# Mutating a minibinder against a DUF4276 domain-containing protein

The target is a DUF4276 domain-containing protein from Actinomycetes.

Target sequence: MRQMAVLVEGQTEEAVVEEVLAPAARARDVSLLPIIVQTSTTHRGGGHWKHYDRMLRTFLSQPHWSRVGLVVDYYGYPPGAPGRTGGLSGEASRQALVSALRAQYPDARFHPLIMPHEIEALVLAAVAAGAGDGILTRSALATLQRAVRQAGGAEKVNTGADRSPSRRLAHADPDYSKTVTGPLLLVEAGLPALLRGCPTFAAWWTGLLAPTGAGGGS

Starting binder: MTREEIRAEYQRGLHALIEAYKEYERRVAAGELSDEERDRLLAELIARRVALGKDFFRKRAEADR

Computed backbone of the complex, before any changes:
């Protein structure tokens, strides 16, 4: 069984990996382990890239990891991270940051994801796929489904900080908790629905599990 | 159980779990927990979240039959 690590910022991402991705990976003979990036004793330590850098270098120094993934939000791309030079805007900027990450960590095992625009886009995709009956209010479900339709997709829900996926979820349902409600919706929707609703996430998933090397010579 | 009763039970469990997460975060920020205590308490919270969801989905499936 191949072992892979995925470095994540928080519990929502950890739940995606542990409860949604890991079972599907195990079915393909992959052990997929989520690793929450620990900050200093001050909360996120200002969110500085140094914590990610230290952990990435540690995991990439260990040859038994067949892949080392990273999941970060575009809107939460850490200060000091590769390629960060001013404001974050647009898909071209997001792709430039992915390229900067690959250039900084050129190990072929490294598979970064910068999620457009927050990991909560997966939760929006879950709701758009019909998850959430009895978990969110009927009014909240209708509002969120409309937002996804109007944007043209869960990953396209992006109208500034006040209308980000996480803000839309919190506004639509006062009882929404990203650490409890979010993971439940993701589990209900299941991986196929999330892959259909989130093409950037799906491309990353496909790349993460792809055979290593130049097409698997022997 | 009716769907309304299942939702009400889930909502009570959800609110209790949210409060437990808040208290855990307060204790971490206050430096009240060793590394071992922090890890153990977080694992317990995660297990409670998973159990809450499994129980809800099971009861909802039973009610839909």
């Amino acid at each position: 069984m191949r072992q892979m690590a995925v470095l994540v910022e928080g519990q929502t991402e950890e739940a995606v990996v542990e409860e949604v991705l890991a079972p599907a990976a195990r079915a393909r003979d992959v052990s997929l382990l989520p690793i929450i990036v620990q900050t200093s004793t001050t909360h996120r330590g200002g969110g500085h890239w140094k914590h990610y850098d230290r952990m990435l270098r540690t995991f990439l120094s260990q040859p038994h990891w067949s892949r080392v993934g990273l999941v970060v939000d575009y809107y939460g791309y850490p200060p000091g991270a590769p390629g960060r030079t001013g404001g974050l805007s647009g898909e071209a900027s997001r792709q430039a940051l992915v390229s900067a990450l690959r250039a900084q960590y050129p190990d072929a095992r490294f598979h970064p994801l910068i999620m457009p625009h927050e990991i909560e886009a997966l939760v929006l995709a879950a709701v758009a796929a019909g998850a959430g009956d009895g978990i969110l209010t009927r009014s909240a479900l209708a509002t969120l489904q409309r937002a996804v339709r109007q944007a043209g997709g869960a990953e396209k829900v992006n109208t500034g900080a006040d209308r980000s996926p996480s803000r839309r979820l919190a506004h639509a349902d006062p009882d929404y908790s990203k650490t409890v409600t979010g993971p439940l919706l993701l589990v209900e929707a299941g991986l196929p629905a999330l892959l259909r609703g989130c093409p950037t996430f799906a491309a990353w998933w496909t790349g993460l599990l792809a055979p290593t090397g130049a097409g698997g010579g022997s | 159980m009716t769907r309304e009763e299942i939702r009400a039970e889930y909502q009570r469990g959800l609110h209790a779990l949210i409060e437990a997460y808040k208290e855990y975060e307060r204790r971490v920020a206050a430096g009240e927990l060793s590394d071992e205590e922090r890890d153990r308490l977080l694992a317990e919270l995660i297990a409670r979240r998973v159990a809450l969801g499994k129980d809800f989905f099971r009861k909802r499936a039973e009610a839909d039959r």

All structures and binding effects described here are computed, not measured.

## The target's loops and neighbouring helices

Step 1. In the starting design, Q11 on binder helix 1 grazes target G134, I135 and D175. What does Q11→W do?

Prediction: The modelled interaction gets weaker, so the starting design remains the incumbent, the best so far. The variant cannot be placed reliably on the target. Tryptophan may be too bulky in this setting, but no contacts confirm that.

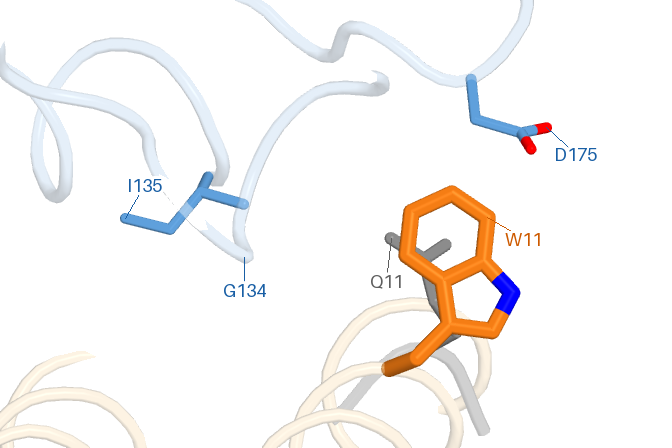
Binder Q11→W, with the old side chain gray, the new one orange and target G134, I135 and D175 blue. Each close-up shows one of several predicted models, with close polar atoms joined by dashes; the discussion ignores those that don't recur across predictions.

Step 2. Binder L14, on helix 1, rests against target V180. How does L14→K fare?

Prediction: Predicted affinity rises sharply, and this variant becomes the incumbent. Lysine keeps the V180 contact and adds a salt bridge and a backbone hydrogen bond with target D175. The site probably favors a side chain that can reach the loop's polar groups, which leucine cannot hydrogen-bond to.

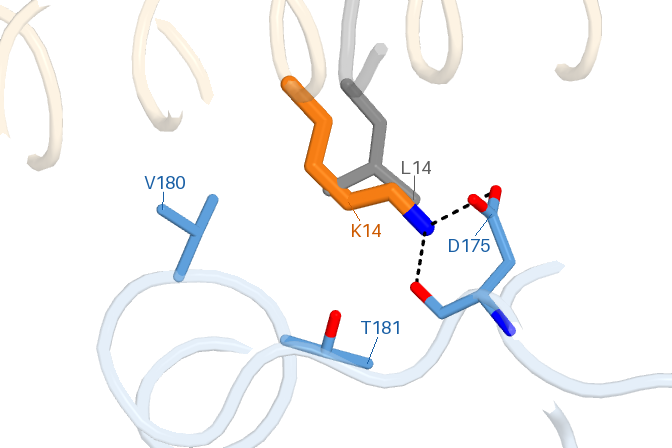
Binder L14→K with target D175, V180 and T181.

Step 3. On helix 2, binder R60 hydrogen-bonds to the backbone of target D133 and forms a salt bridge with target E188. What follows from R60→M?

Prediction: This is a far poorer predicted binder, and R60 stays. Methionine makes no lasting target contact, and binder K14 and R49 each lose a salt bridge. Length alone apparently cannot replace arginine's charged, hydrogen-bonding tip.

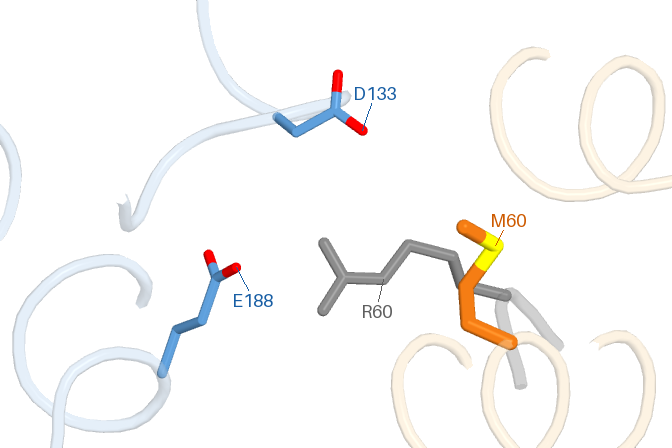
Binder R60→M with target D133 and E188.

Step 4. Binder V50, on helix 2, lies against target E19. Does V50→A make a difference?

Prediction: Predicted affinity holds about level, so the incumbent stands. Alanine only brushes E19, while binder R49 settles against that residue and may make up for the lost contact.

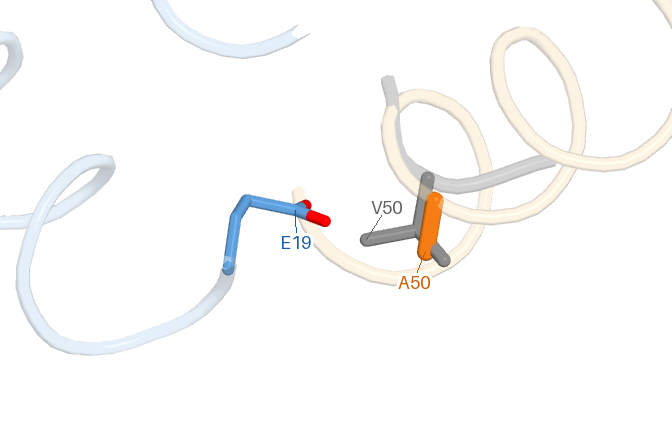
Binder V50→A beside target E19.

Step 5. Binder F56, on helix 2, contacts the hydrophobic target residues I135 and L184. What is the effect of F56→L?

Prediction: Predicted affinity falls, and F56 is retained. Leucine touches I135 but no longer L184, suggesting that the broader aromatic ring spans this patch better.

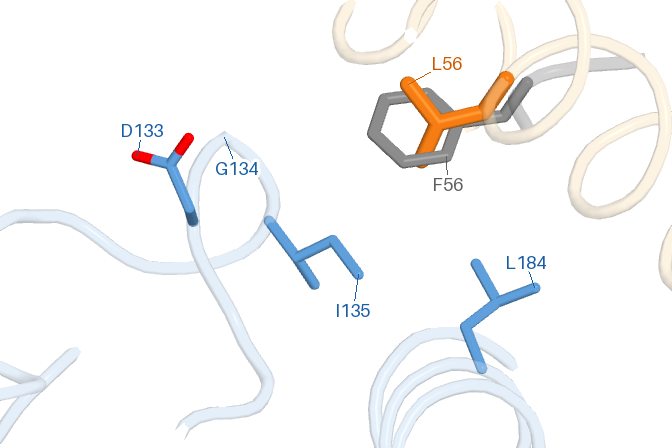
Binder F56→L with target D133, G134, I135 and L184.

Step 6. Binder K14 touches target V180 and holds target D175 through a salt bridge and a backbone hydrogen bond. What happens with K14→N?

Prediction: The modelled interaction is about as strong, and the incumbent keeps lysine. Asparagine preserves the backbone bond and the V180 contact, trading the salt bridge for hydrogen bonds to target S177 and T181. Hydrogen bonding therefore seems to matter more here than positive charge.

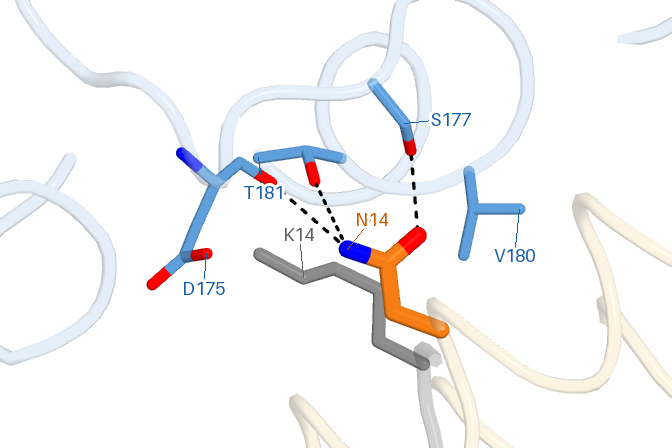
Binder K14→N with target D175, S177, V180 and T181.

## Along the binder's two helices

Step 7. Binder A30, on helix 1, has no persistent contact with the target. How does A30→I compare?

Prediction: Predicted affinity is essentially unchanged, and the mutation is not kept. Isoleucine finds no target partner either, probably because the position is too distant.

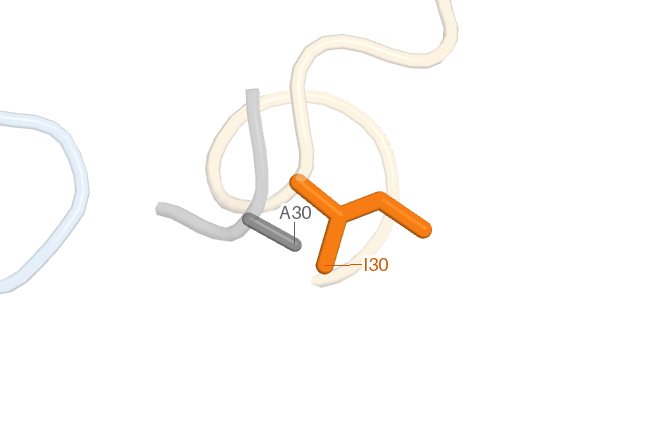
Binder A30→I, with no target residue near enough to draw.

Step 8. Binder F57, on helix 2, sits against target L184, V187 and E188. What does F57→V do?

Prediction: The modelled interaction gets much weaker, so F57 stays. Valine only grazes V187, the binder shifts, and its K14 loses both bonds to target D175. The large ring likely helps seat the binder against this target helix.

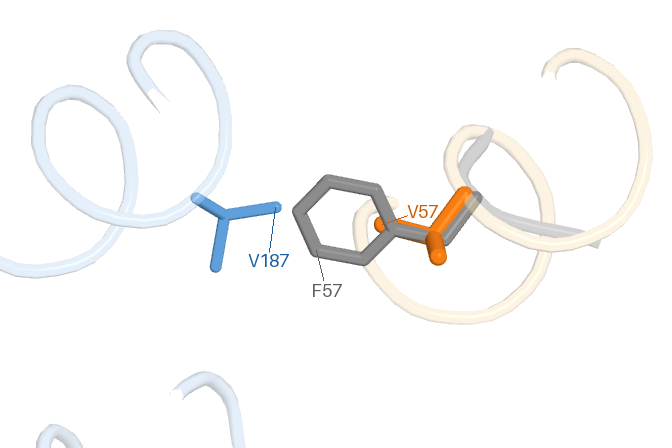
Binder F57→V near target V187, with the old binder laid onto the new pose.

Step 9. Early in helix 1, binder R3 forms a salt bridge with target D133. What comes of R3→N?

Prediction: The variant is a poorer predicted binder and is set aside. Asparagine has no stable target contact, and binder R7 loses its hydrogen bond to the backbone of target G134. A short, neutral side chain presumably gives up a useful attraction to the aspartate.

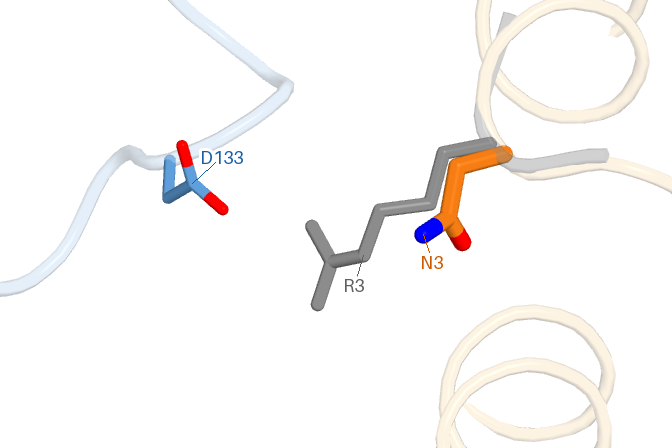
Binder R3→N beside target D133.

Step 10. Binder Y21, on helix 1, leans on target Q11 and V180. How does Y21→W fare?

Prediction: The modelled interaction gets stronger, and W21 joins K14 in the incumbent. Tryptophan keeps both contacts, reaches target T179 and hydrogen-bonds to target Q11. Its larger ring and NH donor plausibly outweigh a cost elsewhere, as binder K14 lets go of target D175 and V180.

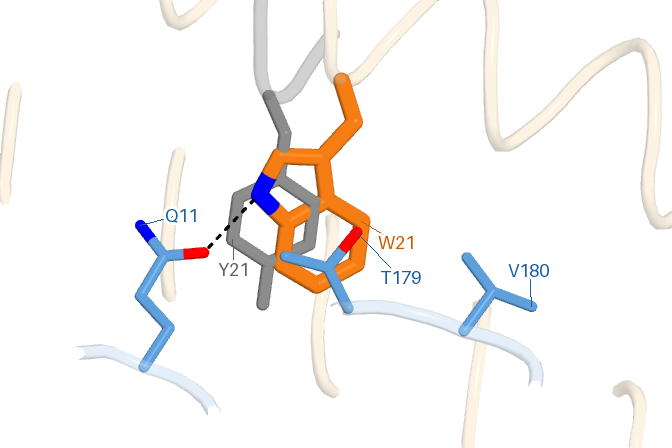
Binder Y21→W with target Q11, T179 and V180.

Step 11. Binder G53, on helix 2, lightly touches target L184. What is the effect of G53→D?

Prediction: Predicted affinity falls steeply, and glycine stays. No dependable bound arrangement emerges, so the explanation is tentative: aspartate may force bulk and charge against a hydrophobic surface.

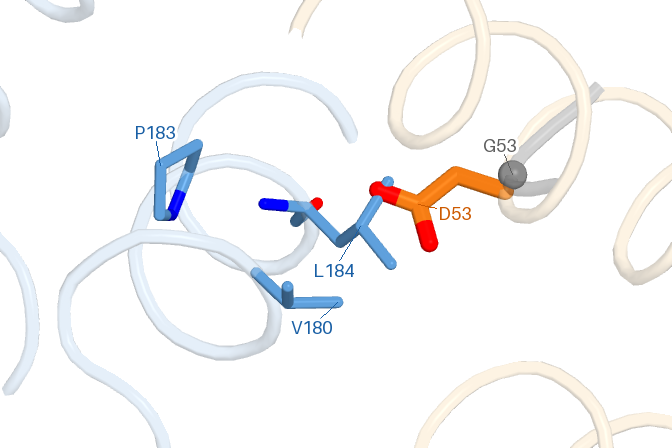
Binder G53→D laid onto the earlier design's pose, with target V180, P183 and L184.

Step 12. Binder R60 still links the backbone of target D133 to the side chain of target E188. What happens with R60→N?

Prediction: The result is a much poorer predicted binder, leaving the incumbent in place. Asparagine holds neither partner. Taken with methionine, this suggests that the site needs reach and positive charge together.

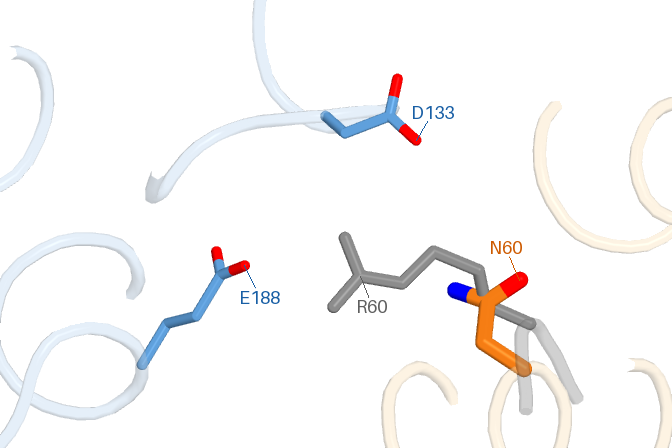
Binder R60→N with target D133 and E188.

## The contact face of helix 1

Step 13. Binder L17 nestles against target V180. What does L17→A do?

Prediction: The modelled interaction gets far weaker, and L17 is retained. Alanine makes no lasting target contact, and the binder adopts a different pose. Leucine's hydrophobic contact probably helps fix the helix in position.

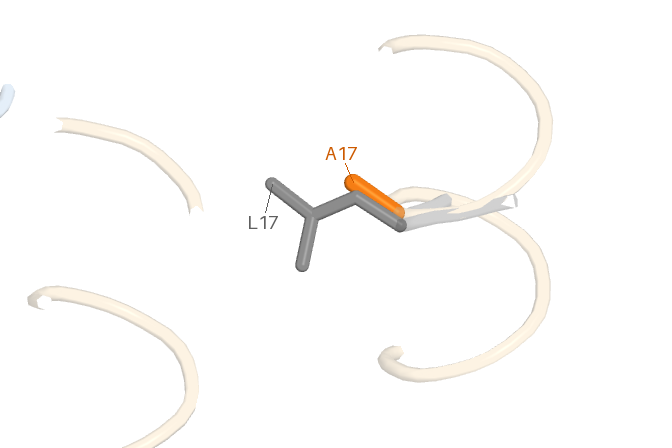
Binder L17→A, with the old binder laid onto the new pose and no target residue near enough to draw.

Step 14. Binder Y10 lies against target I135 and L184. How does Y10→V compare?

Prediction: Predicted affinity rises, and V10 enters the incumbent. Valine merely brushes target G134, so its own contacts do not explain the gain. Binder K14 acquires a hydrogen bond to the backbone of target I135, perhaps because removing the ring makes room.

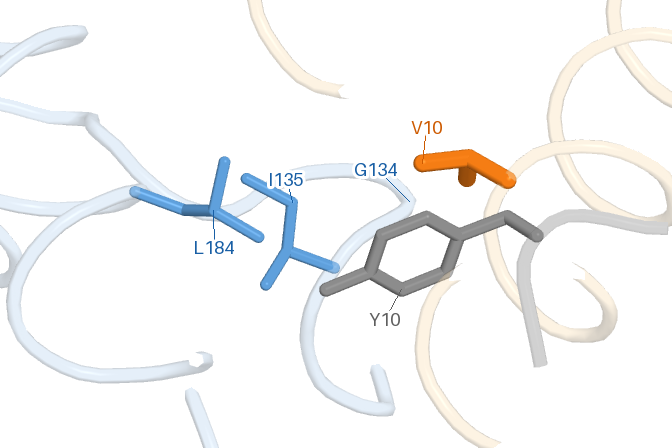
Binder Y10→V with target G134, I135 and L184.

Step 15. Binder L17 still rests on target V180. What follows from L17→Y?

Prediction: Predicted affinity falls sharply, so leucine stays. Tyrosine touches V180 and hydrogen-bonds to target Q11, but the pose shifts, and binder Q11 and K14 lose their bonds to the target's G134–I135 backbone. Together with alanine, this points to a site suited to a medium-sized hydrophobic side chain.

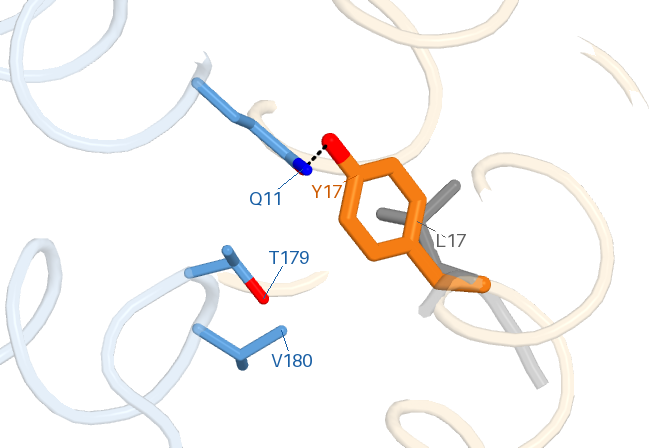
Binder L17→Y with target Q11, T179 and V180, the old binder laid onto the new pose.

Step 16. Binder R7 forms a salt bridge with target D133 and touches target G134. Does R7→N change anything?

Prediction: The modelled interaction stays much the same, and the incumbent keeps R7. Asparagine retains only the G134 contact, implying that this salt bridge contributes little.

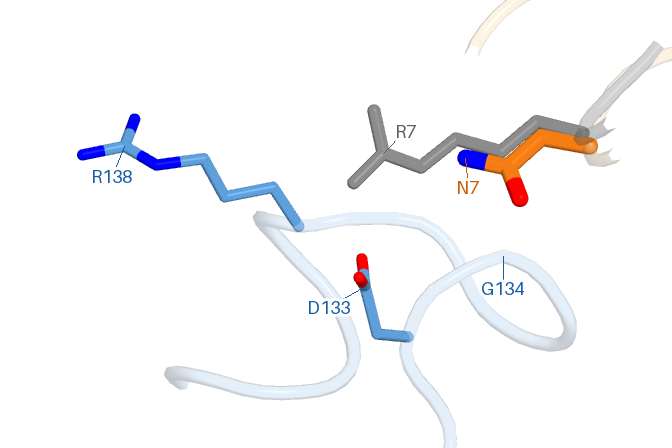
Binder R7→N with target D133, G134 and R138.

Step 17. Binder Q11 now hydrogen-bonds to the backbone of target G134 and I135. How does Q11→Y fare?

Prediction: This is a comparable predicted binder, and it is not carried forward. Tyrosine lies against target I135 and T137, which may offset the lost hydrogen bonds. The contrast with tryptophan could reflect either the smaller ring or the mutations adopted since.

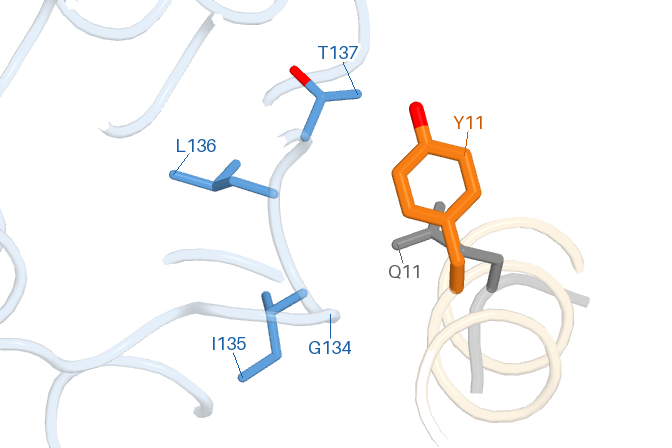
Binder Q11→Y with target G134, I135, L136 and T137.

Step 18. Binder H15 contacts target D175. What does H15→Y do?

Prediction: Predicted affinity hardly moves, and H15 remains. Tyrosine keeps the contact and adds a hydrogen bond to D175, which may do little more than replace one with water.

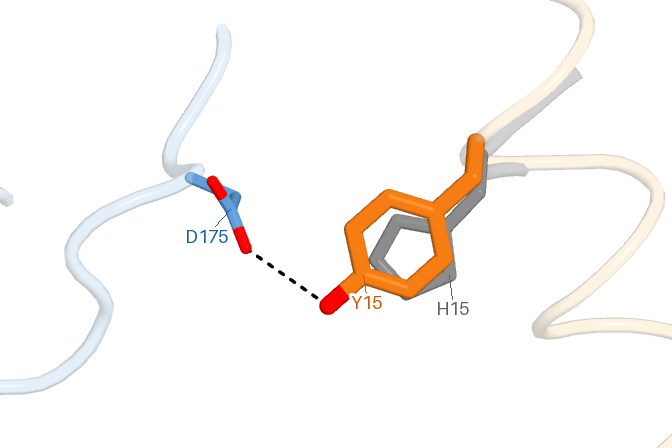
Binder H15→Y beside target D175.

## The whole interface

The best design carries Y10→V, L14→K and Y21→W. It is a far better predicted binder than the start, with a confidently modelled interface.

Final binder: MTREEIRAEVQRGKHALIEAWKEYERRVAAGELSDEERDRLLAELIARRVALGKDFFRKRAEADR

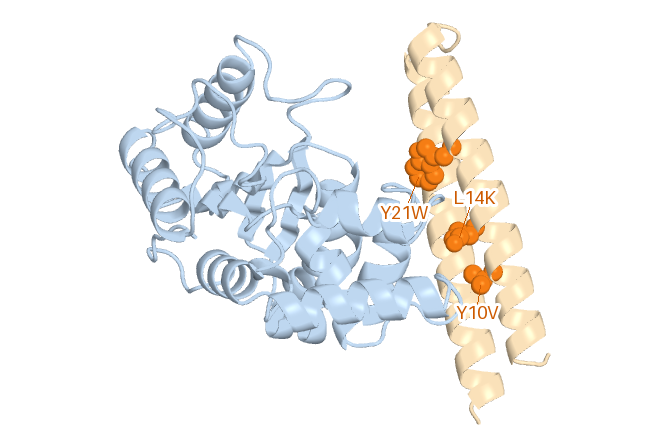
The final complex, with the target pale blue, the binder pale orange and the side chains that differ from the start as orange spheres.

The predictions favor a binder that covers the target's hydrophobic patches with side chains of suitable size. On binder helix 1, that means leucine at 17 and tryptophan at 21 around target V180, with valine preferred to tyrosine at 10. On helix 2, it means phenylalanines at 56 and 57, near target I135 and E188.

They also favor particular polar side chains on the binder: arginine at 60 to bridge target D133 and E188, a hydrogen-bonding lysine or asparagine at 14, and arginine over asparagine at 3. Binder R49 pairs with target E19 and lies across target V180, P183 and L184, though no mutation tests its importance. Binder positions 7, 15, 30 and 50 tolerate the substitutions tried.

The changes to avoid, according to the predictions, are smaller side chains at binder positions 17, 56 and 57, tyrosine at 17, a neutral residue at 60, aspartate in place of glycine at 53 and, at least in the starting design, tryptophan at 11.